# Antibody Fv substitutions against an aryl carrier domain

The target was an aryl carrier domain-containing protein from Pseudonocardiaceae.

Target sequence: MADELTLEAVREQVAELLYEDPSELTDDEDLIDWGLDSVRIMTLVEQWRKQGVQITFADLAERPTLADWWKVIEPKLG

Starting Fv, numbered sequentially along each chain: VH: EVTLKESGPALVKPTQTLTLTCTFSGFSSSTKYVRAGWIRQPPGKALEWLANILRKDKKFYNPSLKNRLTISKDTSKNQVVLTMTNMDPVDTATYYCARGTLIKISVWGQGTMVTVSS VL: DIQMTQSPSSLSASVGDRVTITCLASEDIYKVLAWYQQKPGKAPKLLIYAASTLESGVPSRFSGSGSGTDYTLTISSLQPEDFATYYCQQLFSLPWTFGGGTKVEIK

Structure prediction before any mutation:
Amino acid sequence: MADELTLEAVREQVAELLYEDPSELTDDEDLIDWGLDSVRIMTLVEQWRKQGVQITFADLAERPTLADWWKVIEPKLG
Amino acid sequence: EVTLKESGPALVKPTQTLTLTCTFSGFSSSTKYVRAGWIRQPPGKALEWLANILRKDKKFYNPSLKNRLTISKDTSKNQVVLTMTNMDPVDTATYYCARGTLIKISVWGQGTMVTVSS
Amino acid sequence: DIQMTQSPSSLSASVGDRVTITCLASEDIYKVLAWYQQKPGKAPKLLIYAASTLESGVPSRFSGSGSGTDYTLTISSLQPEDFATYYCQQLFSLPWTFGGGTKVEIK
């Protein structure tokens, strides 16, 4: 059962994983400045794949911003 | 284009505390977060990661050196500072300040050689 | 902690030779591996990241490959400026760890 994965839902999940306030994460900031690492990306990949989003570690790791992630995620929503 | 430069003493006596400073230059106005890490290399040996400091003072340390390392930053001076307590001759190394992404370290300082001897 | 085992520790080669250096990770690092070149008295220089992606400005004779635990750096035709020590690094999990290095010397 796919919940509607939105950019705001992505922001909230990322903020929660990083222990940050979602209102402080802008779309274009590099998430490494906020403590993102490869293990946390793998956690998100697993979570979103369980929701039916066919996403890989490589899709997320090179350009780790919310905006770039949404460009990859949105076309893959069912 | 960010550049990094290490500064600190070249010689430290055993048991003393080492303090190293990494100074950033070449920031754009859109890059406001000071973040970096420290890596050392004993003469003729492999590189060893020591510590990172990120936004909002998130800090990570190599567990093999726990309790000896403290990393901090002063964003007003564009500096990251590493403190290492109880220095020993085995800590003789070149110390590098470095900055990277999730998948690479793209910027290295020139390194500073620290010798620990009496 | 993820251990990186690099081989060989040293090798001798001639200009024009194909050189291959390997790194083995103690567990899967999901291609989060970088290769560095270091010349005496200098800081390491990034060559390859994400196992196979060439850093901007690095000559195309350098290439990387591998997945899982097994990774390789190849220099297809060794040049005089390539005599240096090479290191791999995993960046998948903390502590970040490096291979022991491979010193490439002129035969």

All structures and binding outcomes here were predicted by a model, and none was measured.

## CDR-L1 and the heavy-chain loops

Step 1, light-chain Tyr30Val, was predicted to be neutral. Tyrosine had rested against target Met42, whereas valine met target Phe57, apparently an even exchange of hydrophobic contacts. The starting design remained the running best.

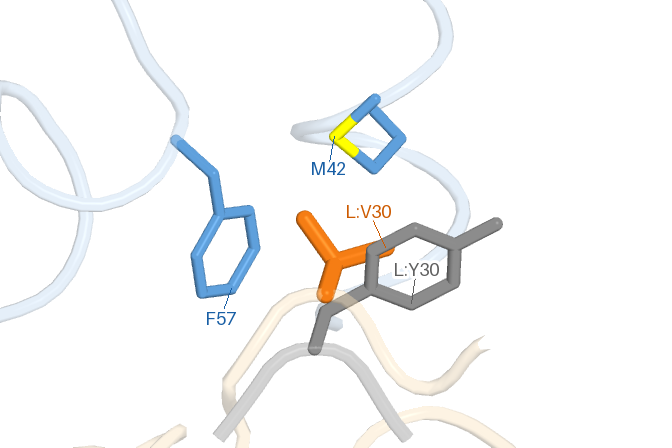
Light-chain Tyr30Val, with the old side chain gray, the new one orange, and target Met42 and Phe57 blue. Only one of the repeated predictions is pictured each time, with dashes for its possible hydrogen bonds; a bond that most other predictions lack is treated as absent in the text.

Step 2 combined heavy-chain Tyr33Arg/Lys56Tyr/Gly100Thr with light-chain Val32Ile and was far less likely to bind, by the model. The variant could not be placed reliably. Losing the salt bridges from heavy-chain Lys56 to target Glu20 and Glu24 may have mattered, but no substitution was isolated.

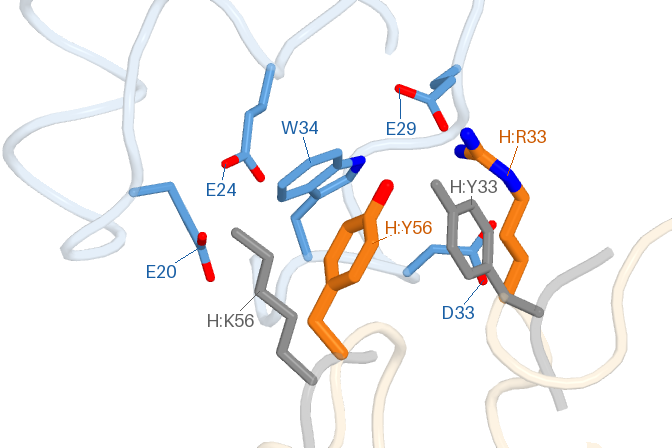
Heavy-chain Tyr33Arg/Lys56Tyr overlaid on the earlier pose, with target Glu20, Glu24, Glu29, Asp33 and Trp34.

In step 3, heavy-chain Arg35Phe was predicted to be strongly deleterious. Arginine had formed a salt bridge with target Asp33, which an uncharged ring cannot do. The new arrangement was uncertain, but the result suggested that this acidic patch needed its cationic partner.

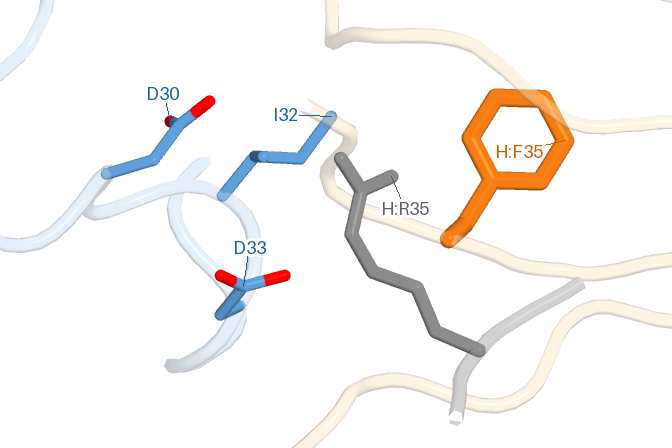
Heavy-chain Arg35Phe overlaid on the earlier pose, with target Asp30, Ile32 and Asp33.

Heavy-chain Tyr33Asp/Phe60Tyr/Thr101Ser/Lys104Tyr, step 4, left the modelled likelihood of binding about the same and was not kept. Position 33 lost its hydrogen bond to target Glu29, heavy-chain Lys56 lost its bridge to target Glu20, and the other substituted positions made little or no contact. The contacts did not explain why these losses were tolerated.

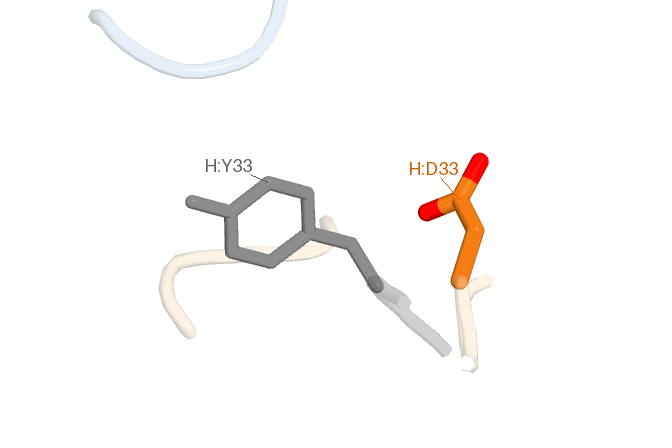
Heavy-chain Tyr33Asp, with the old binder overlaid on the new pose.

## CDR-H2 and the surrounding loops

Step 5, heavy-chain Leu54Val/Lys58Asp, was predicted to be deleterious and gave no dependable complex. Leucine had touched target Gly35, while lysine had paired with target Glu20 and hydrogen-bonded to the backbone of Leu18 and Trp34. Aspartate cannot donate those bonds and would probably repel the glutamate.

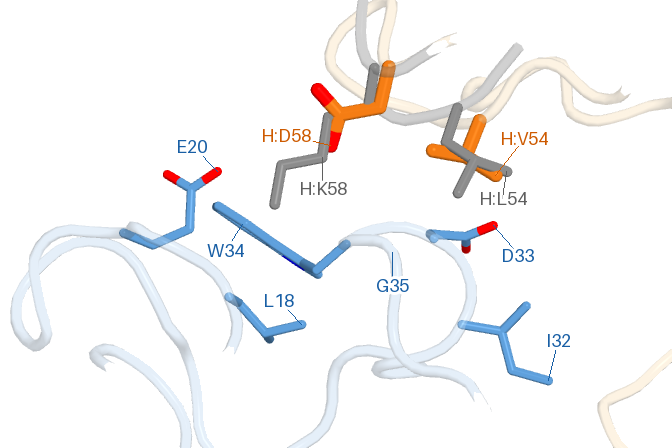
Heavy-chain Leu54Val/Lys58Asp, with target Leu18, Glu20, Trp34 and Gly35.

Step 6 paired heavy-chain Arg55His with light-chain Ser93Arg and was far more likely to bind, by the model, becoming the running best. Histidine retained the packing against target Asp33 and Trp34 and added a backbone-to-backbone hydrogen bond with Asp33. The light-chain arginine lay against target Val39, which serine had only grazed. Elsewhere, heavy-chain Lys32 gained a salt bridge to target Glu29, and heavy-chain Lys58 and Leu102 added packing. The fit seemed closer overall, though neither substitution could be credited alone.

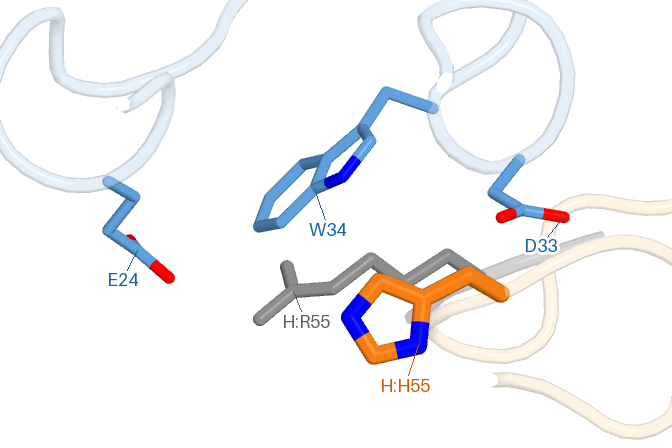
Heavy-chain Arg55His, with target Glu24, Asp33 and Trp34.

In step 7, heavy-chain Ala36Val/Phe60Tyr/Ile103Leu with light-chain Tyr30Val was predicted to be beneficial, and all were carried forward. Heavy-chain residue 103 shifted from target Phe57 and Glu62 to Ala61, while light-chain residue 30 moved from target Met42 to Phe57, perhaps a better division of that surface. Heavy-chain Tyr60 only brushed target Gly35, and heavy-chain Val36 made no lasting contact.

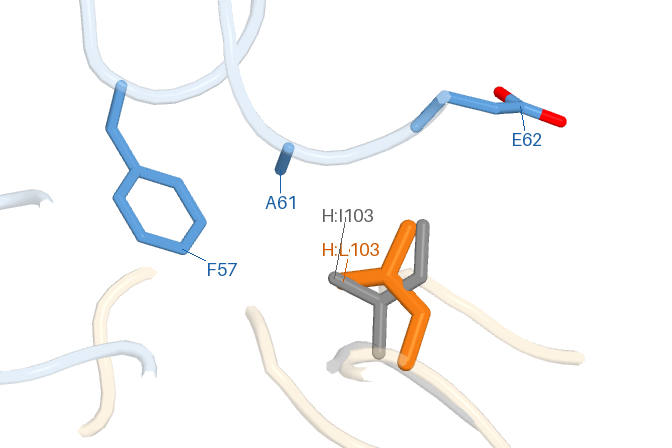
Heavy-chain Ile103Leu, with target Phe57, Ala61 and Glu62.

## Around CDR-H1 and CDR-H3

Heavy-chain Thr31Val, step 8, made binding more likely, by the model, and joined the running best. Neither side chain consistently touched the target, but nearby heavy-chain Tyr33 gained packing against target Glu29. The effect may have been indirect, through the shape of the loop.

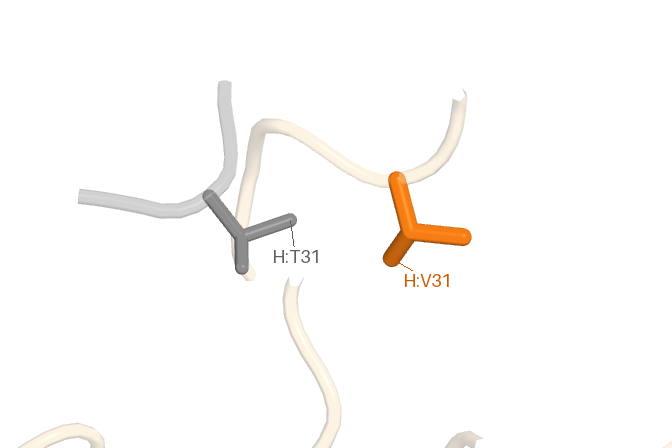
Heavy-chain Thr31Val, with the old binder overlaid on the new pose.

Step 9, heavy-chain His55Tyr/Leu103Arg with light-chain Val30Asn/Val32Phe, was predicted to be strongly deleterious, and the binder's position became uncertain. Both light-chain valines had contacted target Phe57. Making one polar and the other bulky could have spoiled that fit, although the heavy-chain substitutions also altered contacting residues.

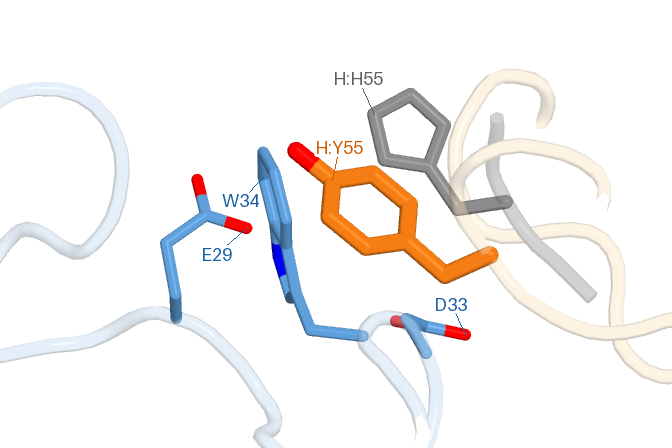
Heavy-chain His55Tyr overlaid on the earlier pose, with target Glu29, Asp33 and Trp34.

With heavy-chain Arg35Lys/Leu102Lys in step 10, the model found binding far less likely and settled on no reliable arrangement. Arginine had bridged target Asp30 and Asp33, and leucine had occupied a largely hydrophobic pocket lined by target Ile32, Leu36, Asp37, Ile41, Ala61 and Pro64. Burying a charge there was probably costly, and the shorter reach of lysine at position 35 may have contributed.

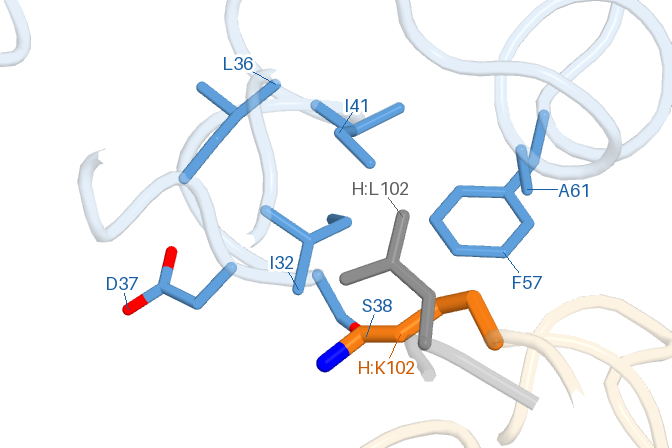
Heavy-chain Leu102Lys, with target Ile32, Leu36, Ile41 and Ala61.

Step 11, heavy-chain Tyr33Lys, was predicted to be deleterious. Lysine replaced tyrosine's hydrogen bond and packing at target Glu29 with a salt bridge, but heavy-chain Lys32 lost its own bridge to that residue. The adjacent lysines appeared to compete for one carboxylate.

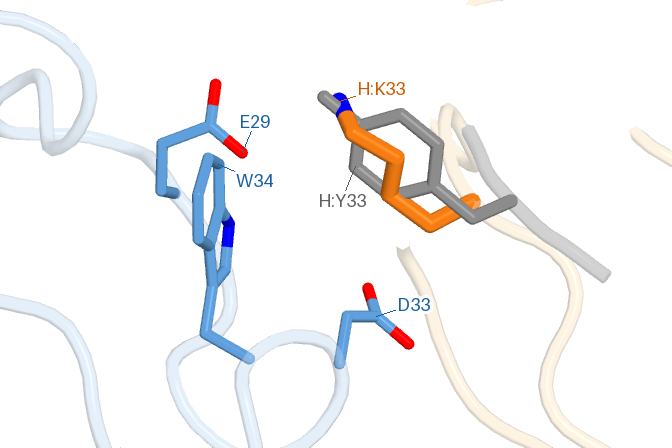
Heavy-chain Tyr33Lys, with target Glu29, Asp33 and Trp34.

Step 12 joined heavy-chain His55Arg/Leu102Gly/Leu103Ile to light-chain Val32Leu and was far less likely to bind, by the model. No trustworthy complex emerged. Glycine would have emptied the pocket around target Ile32 and Leu36, a plausible cause that could not be separated from the accompanying substitutions.

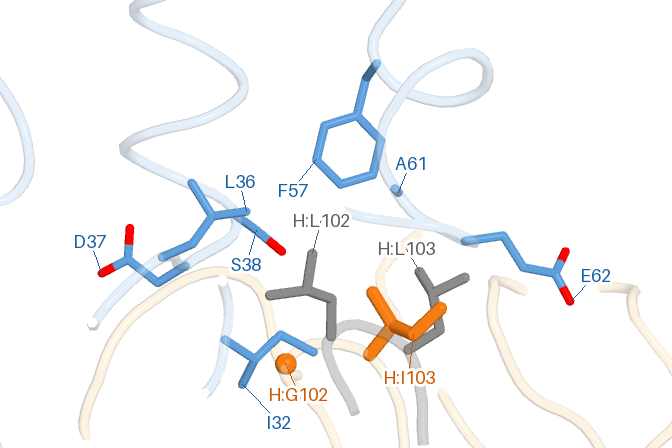
Heavy-chain Leu102Gly/Leu103Ile overlaid on the earlier pose, with target Ile32, Leu36, Ala61 and Glu62.

Heavy-chain Tyr33Phe, step 13, was predicted to be neutral and was not kept. The ring stayed against target Asp33 but no longer engaged Glu29, suggesting that the hydroxyl and its hydrogen bond were dispensable.

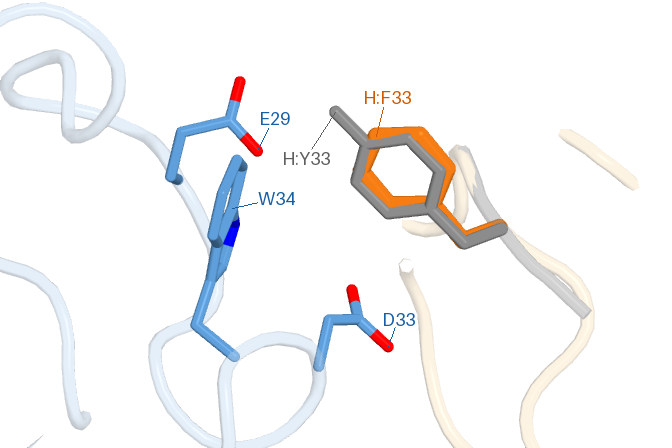
Heavy-chain Tyr33Phe, with target Glu29, Asp33 and Trp34.

In step 14, heavy-chain Tyr33His/Leu102Met made binding less likely, by the model. Histidine kept the hydrogen bond to target Glu29 but lost the packing there, while methionine reached the same pocket residues as leucine. These similar contacts explained little, though a smaller ring or a more flexible pocket residue might have carried a cost.

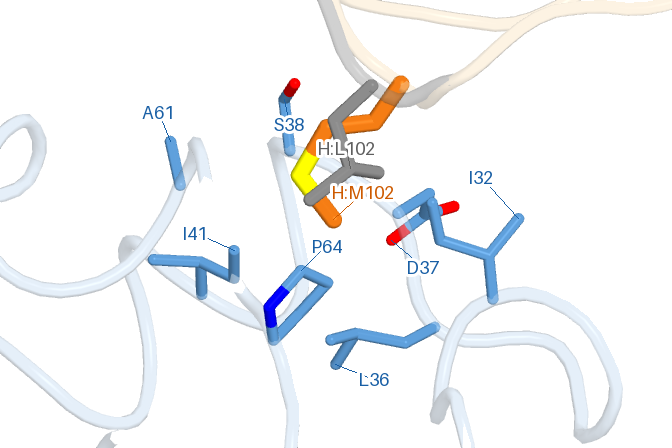
Heavy-chain Leu102Met, with target Ile32, Leu36, Ile41, Ala61 and Pro64.

For step 15, heavy-chain Arg35Thr/Lys58Ala, the predicted effect was strongly deleterious. The salt bridges to target Asp30, Asp33 and Glu20 disappeared, as did lysine's hydrogen bonds to the target backbone. Heavy-chain Lys32 and Tyr33 also let go of target Glu29. A new contact between light-chain Val30 and target Met42 evidently could not replace so much polar pairing.

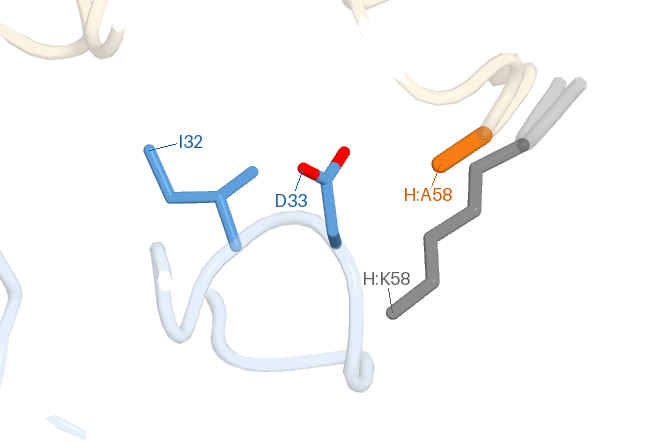
Heavy-chain Lys58Ala near target Ile32 and Asp33, with the old binder overlaid on the new pose.

Step 16, heavy-chain Lys32Leu/Thr101Glu/Leu102Tyr with light-chain Tyr49Trp, was far less likely to bind, by the model. Heavy-chain Tyr102 hydrogen-bonded to the backbone of target Ala61 but lost Leu36, Asp37 and Pro64, as though too large for the pocket. Heavy-chain positions 32 and 33 lost their hold on target Glu29, and light-chain Trp49 touched target Glu62 without the former hydrogen bond.

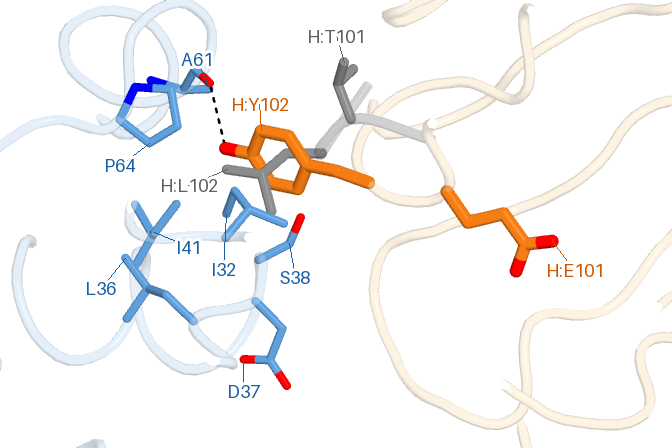
Heavy-chain Thr101Glu/Leu102Tyr, with target Ile32, Leu36, Ile41, Ala61 and Pro64.

Heavy-chain Tyr33Lys/Tyr60Leu, step 17, was predicted to be strongly deleterious. Heavy-chain Lys32 again lost its bridge to target Glu29, and this time the new lysine formed none in its place. Position 60 gave up only a glancing contact with target Gly35, so the larger penalty than in step 11 hinted at a supporting role for its aromatic ring.

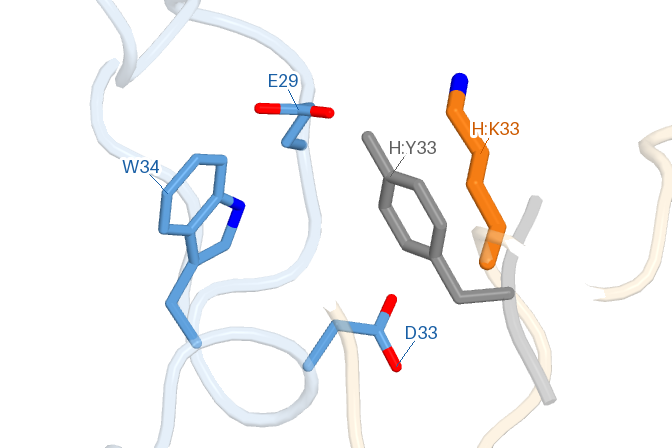
Heavy-chain Tyr33Lys, with target Glu29, Asp33 and Trp34.

## The whole interface

The best design came from step 8 and carried heavy-chain Thr31Val/Ala36Val/Arg55His/Phe60Tyr/Ile103Leu and light-chain Tyr30Val/Ser93Arg. By the model, it was far more likely to bind than the start, and its interface was predicted with confidence.

Final Fv: VH: EVTLKESGPALVKPTQTLTLTCTFSGFSSSVKYVRVGWIRQPPGKALEWLANILHKDKKYYNPSLKNRLTISKDTSKNQVVLTMTNMDPVDTATYYCARGTLLKISVWGQGTMVTVSS VL: DIQMTQSPSSLSASVGDRVTITCLASEDIVKVLAWYQQKPGKAPKLLIYAASTLESGVPSRFSGSGSGTDYTLTISSLQPEDFATYYCQQLFRLPWTFGGGTKVEIK

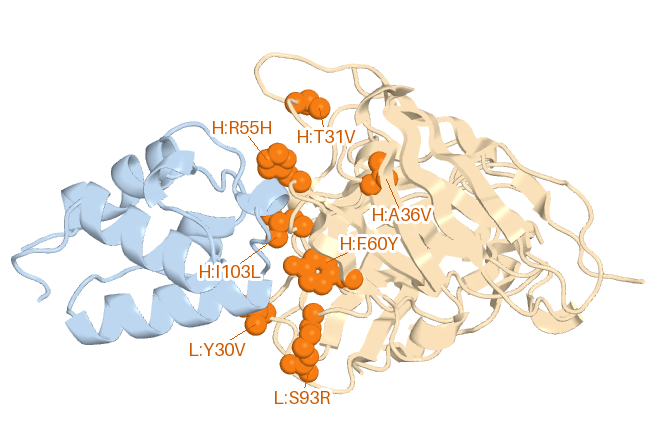
The final complex, with the target pale blue, the binder pale orange and the substituted side chains as orange spheres.

The predictions favored positive charges facing the target's acidic surface: heavy-chain Arg35 at target Asp30 and Asp33, supported by heavy-chain Lys32, Lys56 and Lys58 around target Glu29, Glu24 and Glu20. They also favored heavy-chain Leu102 in the hydrophobic pocket, although the lysines and this leucine were changed only in combinations. Tyrosine or phenylalanine suited heavy-chain position 33. The preferred combinations set heavy-chain His55 against target Asp33 and Trp34, heavy-chain Leu103 against target Ala61, light-chain Val30 and Val32 against target Phe57, and light-chain Phe92 and Arg93 around target Val39. The predictions disfavored designs that removed or reversed the salt-bridging charges, put lysine at heavy-chain position 33, or gave the pocket a charged residue, a bulky aromatic or glycine.